The target was the bacterial addiction module antitoxin RelB, or possibly one domain of it, and the binder was a nanobody (VHH).

Target sequence: MYKIEYVESVQDDLLDISKSNKERIRRAIEKKLATNPIEFGQPLQYSLKGLRRLRVGDYRIIFQIEENKKVVLVVKIGHRKEVYG

Starting nanobody sequence: QVQLVESGGGLVQPGGSLRLSCVASGFTLSSSNVVAGGWFRQAPGKEREGLSLILGSSYGLTSYSDSVKGRFTISRDNAKNTVYLQMNSLKPEDTAVYYCVALRFIRSGERNYWGQGTQVTVSS

Backbone model:
Amino acid sequence: MYKIEYVESVQDDLLDISKSNKERIRRAIEKKLATNPIEFGQPLQYSLKGLRRLRVGDYRIIFQIEENKKVVLVVKIGHRKEVYG
Amino acid sequence: QVQLVESGGGLVQPGGSLRLSCVASGFTLSSSNVVAGGWFRQAPGKEREGLSLILGSSYGLTSYSDSVKGRFTISRDNAKNTVYLQMNSLKPEDTAVYYCVALRFIRSGERNYWGQGTQVTVSS
């Protein structure tokens, strides 16, 4: 069982997300990443030190695994259709 | 367009130091769609090796591979739109082409953007 930790900036990522979508994301992290983050998280191609992705609907959860500490560190939550200029 | 340009490579003696710079253009490293910046290297005949990353946004949390931990330091200067890699206690095994990379969310998903690379050679 992995402990789930969040970088502080994830709080800002969540500001624009509805309560129901936050709950959906939270359930997916607890069910998939806390139990088997390697199986459920897809490695990003040419990933920076093992960054992985979990997709939850239109949202993408970027995380890394600190295996020696049994920690999943969630580093970014983003919406796949969001556009930045 | 979107571009990453590395500089600061060169020839250095074992035990020496170099500082690599990676200047981004066409996007802002502090933008909320930037997940991370980082450094990879590739020696001839070897696979590309991830060295370090610095998370995007305001936190700038860093991590390092075991091969460089304690010797290399990644940092970011948002005002200059630049990511750095300070390399100390260099060894011949550090000889490689060093690449800057940025991981961004875009409309089609997440995408890595790579620089052209800069050569670092460590030899006596």

Residues were numbered sequentially along each chain, not by an antibody scheme. The site on the target included hydrophobic strand residues (I62, L73, V75) and loop residues (V7, L44, Y46, L48, L51, V83, Y84). It also presented acidic E5 and E66, basic R53, R60 and K76, and a helix bearing E8 and S9. The starting nanobody met this surface with its three complementarity-determining regions (CDRs) and part of its framework.

Nothing was measured in the laboratory; all structures and outcomes were computed. Each trial was built on, and compared with, the best design up to that point, called the working design.

## Trial 1: F105L

In the F105L variant, predicted recognition of the target was better. The CDR3 phenylalanine had rested against target residues R60, I62, K76, I77 and G78, of which leucine kept only I62 and K76. Elsewhere, binder S57 gained hydrogen bonds to target S9 and K76, and binder E110 reached target I62, while framework Y64 and W114 lost contacts. The smaller side chain may have let the loops settle more closely. F105L was carried forward.

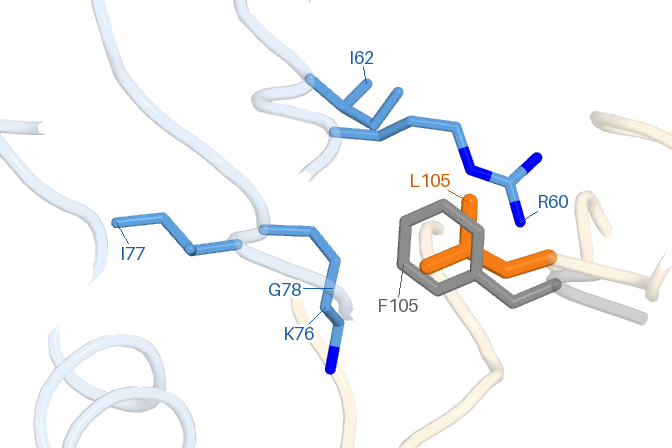
F105L, with the old side chain in gray, the new one in orange and target residues R60, I62, K76, I77 and G78 in blue. Here and below, any dashes link polar atoms that lie close in one sampled model; the description keeps to bonds found in a majority of the models.

## Trial 2: S32Y/L61R

The binder with S32Y/L61R was predicted to outbind the working design. In CDR1, Y32 kept the backbone hydrogen bond to target K76 and added one to the backbone of target E82. In CDR2, leucine had only grazed target V7 and L73, whereas arginine lay against L73 and formed a salt bridge with target E5. Either mutation could have supplied the gain, and both were retained.

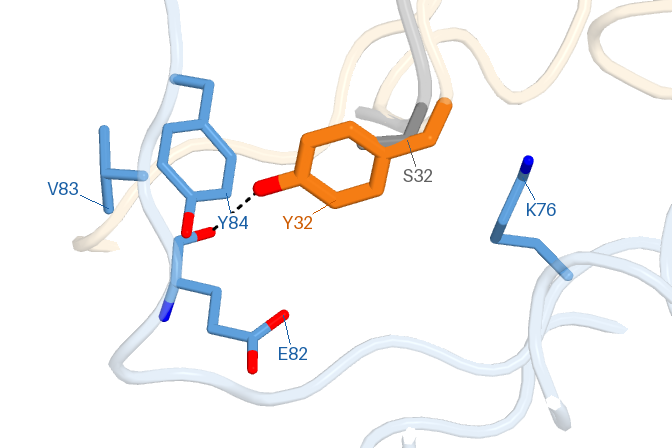
S32Y beside target residues K76, E82, V83 and Y84.

## Trial 3: L53V

When the binder was modified through L53V, its computed affinity held steady. The shorter CDR2 side chain preserved leucine's contact with target L48 and also touched K49, suggesting that either aliphatic residue could cover this loop. The working design kept L53.

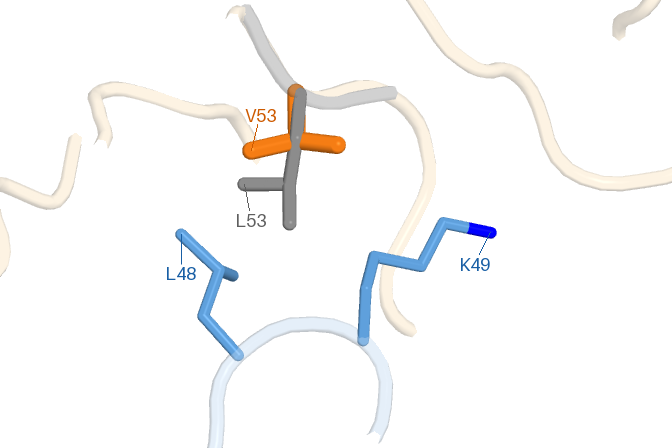
L53V with target residues L48 and K49.

## Trial 4: I106Q

I106Q, when placed in the working design, left predicted binding about where it was. This CDR3 position bonded to target R60 through its backbone before and after, which probably explained the tolerance of a polar side chain. Binder Y32 lost its hydrogen bond to target E82 at no evident cost. The mutation was not adopted.

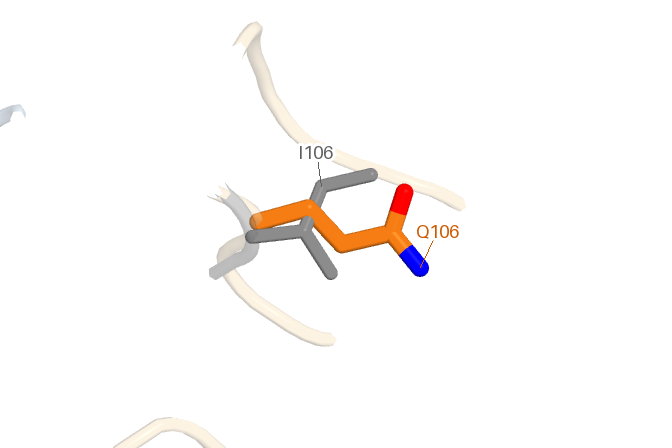
I106Q, with no target residue near enough to be drawn.

## Trial 5: N112D

In the N112D variant, modelled recognition of the target was intact. The CDR3 asparagine had hydrogen-bonded to the backbone of target Y46; aspartate, which lacks the amide donor, simply leaned against that residue. The bond thus appeared dispensable, but with nothing gained, N112 stayed.

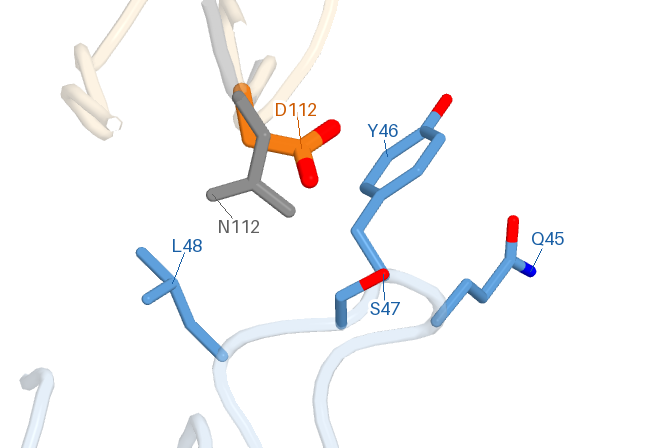
N112D alongside target residues Q45, Y46, S47 and L48.

## Trial 6: L103W

The binder with L103W was predicted to underperform the working design. Tryptophan maintained this CDR3 position's contact with target L48 and extended to S47. Other contacts formed along the same target loop, while binder N33 lost a hydrogen bond to the backbone of target Y84. The bulky indole may have shifted the nanobody toward one edge of the site at the expense of the other. L103 was kept.

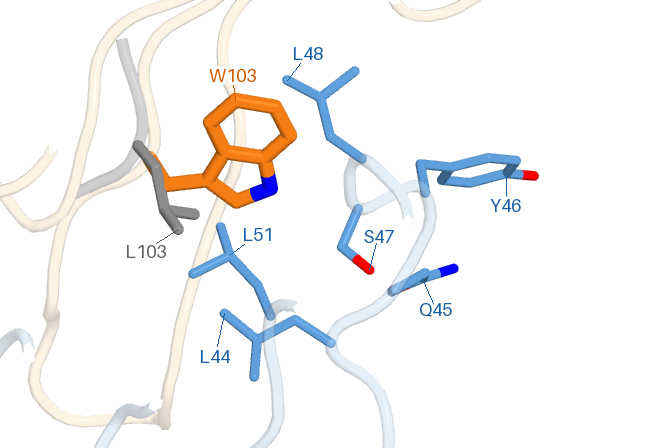
L103W with target residues L44 through L48 and L51.

## Trial 7: E110R

When the binder was modified through E110R, its predicted affinity fell sharply. The CDR3 glutamate had formed salt bridges with target R53 and R60 while lying against L44 and I62. With arginine, the nanobody could not be placed reliably, so no new contacts could be described. Repulsion from the target's arginines was the likely cause, and the mutation was discarded.

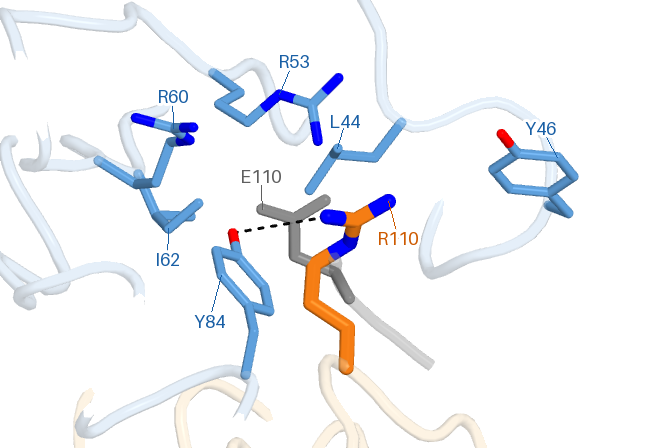
E110R with target residues including L44, R53, R60 and I62.

## Trial 8: L55F

L55F, introduced into the working design, left computed binding essentially unchanged. In CDR2, leucine had contacted target V75, and the larger ring also reached V7, L51 and L73. However, nearby binder S57 lost its hydrogen bonds to target S9 and K76, so broader hydrophobic coverage may have been offset by poorer polar pairing. L55 remained.

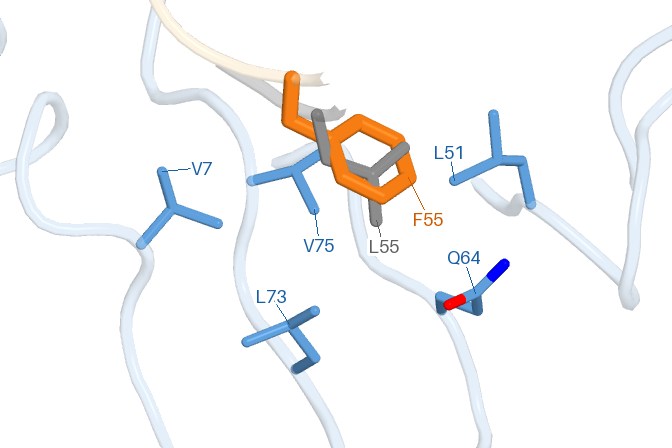
L55F among target residues V7, L51, Q64, L73 and V75.

## Trial 9: G56Y

In the G56Y variant, predicted recognition of the target was far poorer. The CDR2 glycine had lightly brushed target V7, S9 and V75, yet tyrosine found no lasting contact. Hydrogen bonds from binder Y32 to target E82 and from binder S57 to target K76 also disappeared. The loop probably needed glycine's small size or backbone freedom, and G56 was preserved.

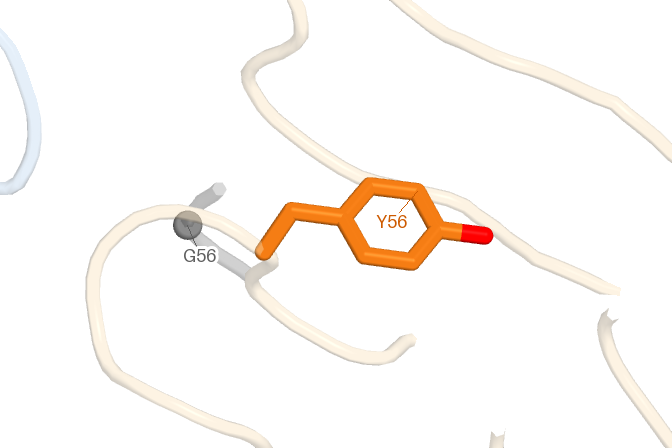
G56Y, with the old binder superposed on the new pose and no target residue close enough to be drawn.

## Trial 10: Y59G

The binder with Y59G was predicted to outbind the working design. The CDR2 tyrosine had rested on target E8, which glycine scarcely reached, but binder R61 gained contact with target V7. Removing the ring may have allowed the loop to seat its arginine better. Y59G joined F105L and S32Y/L61R in the working design.

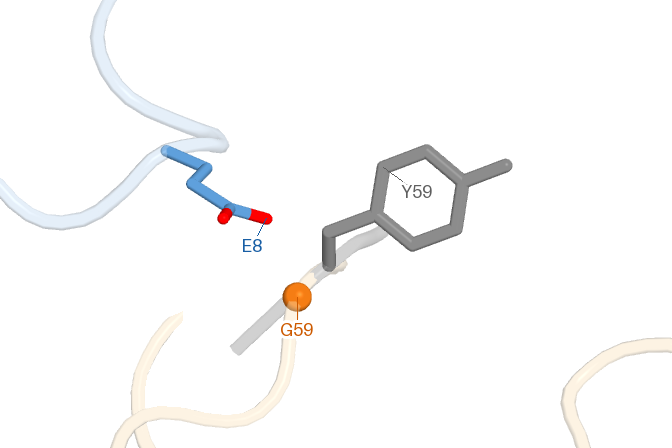
Y59G next to target residue E8.

## Trial 11: R61G/V101A

When the binder was modified through R61G/V101A, its expected affinity fell. By this stage, R61 in CDR2 formed salt bridges with target E5 and E66 and lay across V7 and L73; glycine retained only a glancing contact with V7. In CDR3, alanine lost valine's hold on target L48. Each truncation removed interactions, so the decline could not be assigned to either alone. Neither was kept.

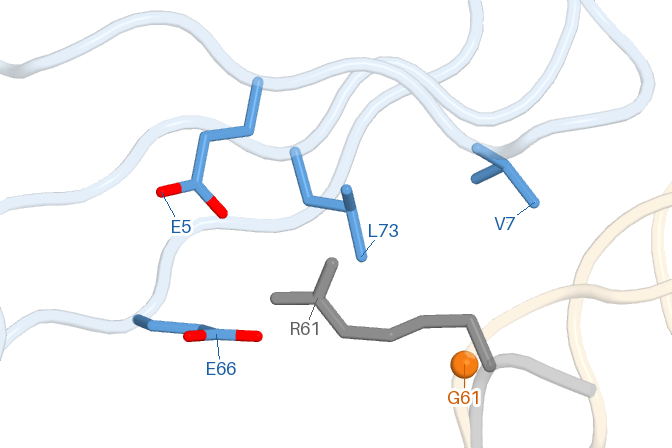
R61G with target residues E5, V7, E66 and L73.

## Trial 12: R111P

R111P, when placed in the working design, shifted predicted binding unfavorably. Neither residue at this CDR3 position touched the target consistently, so its own contacts did not explain the result. Proline restricts the backbone and may have disturbed the adjacent binder E110, which lost contact with target I62. R111 was retained.

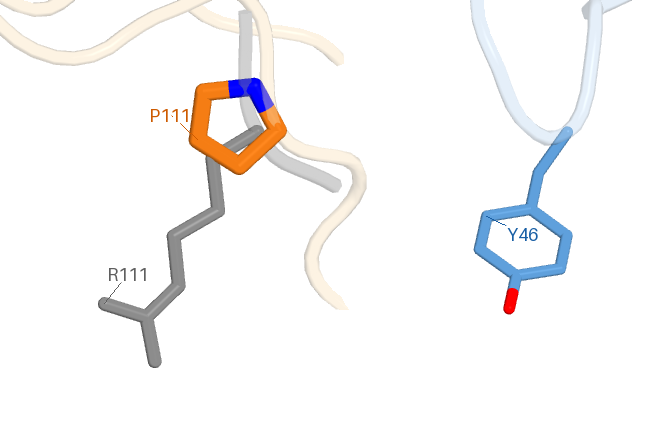
R111P near target residue Y46.

## Trial 13: G109Y

In the G109Y variant, computed recognition of the target was much poorer. The CDR3 glycine had made a backbone hydrogen bond to target R60, whereas tyrosine made no stable contact. Binder I106 also lost its bond to R60, and binder V34 and S57 lost theirs to target K76. Losses across all the CDRs suggested that the large side chain had unsettled the whole interface. The mutation was dropped.

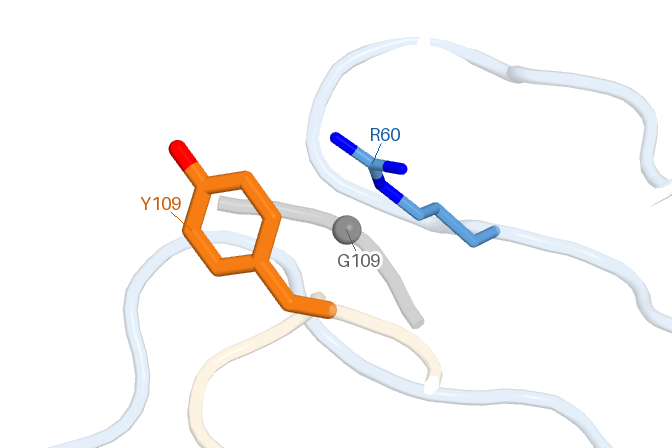
G109Y with target residue R60.

## Trial 14: V35L

The binder with V35L was predicted to underperform the working design by a wide margin. At this CDR1 position, leucine contacted target I62 and K76 just as valine had, but binder V34 and S57 no longer hydrogen-bonded to K76. One extra carbon in a snug location may have been enough to hold these partners apart. V35 stayed.

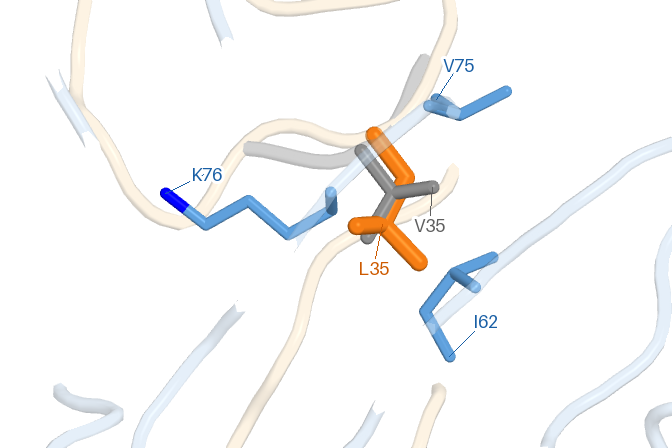
V35L beside target residues I62, V75 and K76.

## Trial 15: N33L

When the binder was modified through N33L, its modelled affinity held steady. In CDR1, leucine made fuller contact with target V83 than asparagine had, as suited a nonpolar partner, while binder L105 lost contact with target I62. These changes may have cancelled out, and the working design was unaltered.

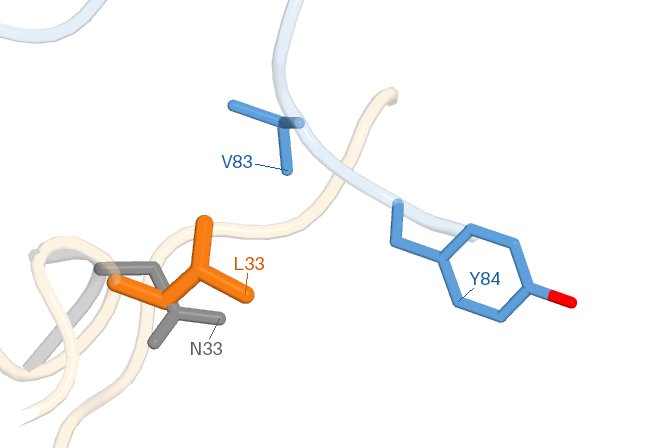
N33L with target residues V83 and Y84.

## Trial 16: L55I/E110Y

L55I/E110Y, introduced into the working design, shifted predicted binding very unfavorably. In CDR2, isoleucine preserved the contact with target V75. In CDR3, tyrosine touched target L44 and Q45 and bonded to the Q45 backbone, but gave up the salt bridges with R53 and R60. Binder V34 and S57 also lost hydrogen bonds. Loss of the negative charge was the likelier cause, in keeping with E110R, although L55I was not tested alone. Neither mutation was adopted.

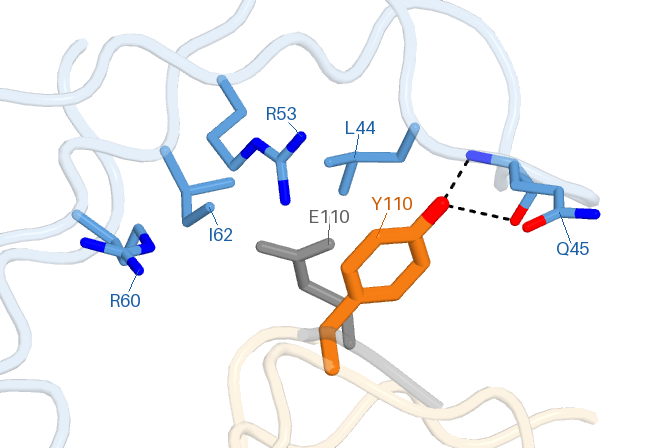
E110Y among target residues L44, Q45, R53, R60 and I62.

## Trial 17: R61Y

In the R61Y variant, predicted recognition of the target was far poorer. Tyrosine still covered target V7 and L73 from CDR2 but could not replace the salt bridges with E5 and E66, and binder S57 lost its bond to target K76. Together with the leucine and glycine variants, this suggested that the position benefited from a positive charge; the rigid ring may have imposed a further penalty. R61 was kept.

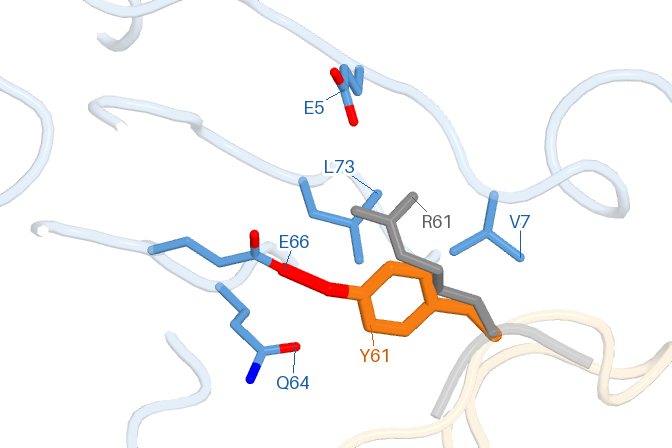
R61Y with target residues E5, V7, Q64, E66 and L73.

## The resulting design and its interface

The best design overall carried S32Y/Y59G/L61R/F105L. It was predicted to bind far better than the starting nanobody, and its interface was modelled with moderate confidence.

Final nanobody sequence: QVQLVESGGGLVQPGGSLRLSCVASGFTLSSYNVVAGGWFRQAPGKEREGLSLILGSSGGRTSYSDSVKGRFTISRDNAKNTVYLQMNSLKPEDTAVYYCVALRLIRSGERNYWGQGTQVTVSS

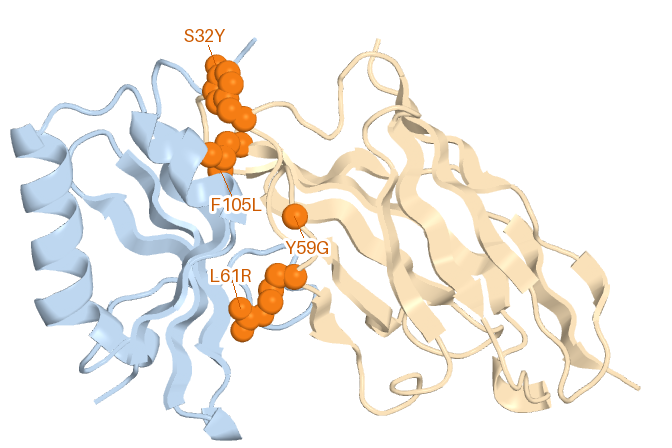
The whole final complex, with the target in pale blue, the binder in pale orange and side chains differing from the start as orange spheres.

Against this target, the predictions favored complementary charges: glutamate at binder position 110 facing target R53 and R60, and arginine at position 61 facing target E5 and E66. They also favored modestly sized aliphatic side chains, with binder V35 and L105 against target I62 and K76, and leucine over tryptophan at position 103 beside target L48. Hydrogen bonds completed the interface, linking binder Y32, V34 and S57 to target K76 and the backbones of binder I106 and G109 to target R60. Glycine was preferred to tyrosine at binder positions 56, 59 and 109, whereas positions 33, 53, 55, 106 and 112 each tolerated a substitution.

The changes to avoid in the binder, according to the predictions, were removing or reversing the charge at 110, removing it at 61, placing proline at 111, and adding bulk at 35, 56, 103 or 109. The favored binder matched the target's charges and kept its closely fitting side chains small enough for the loops to reach their hydrogen-bonding partners.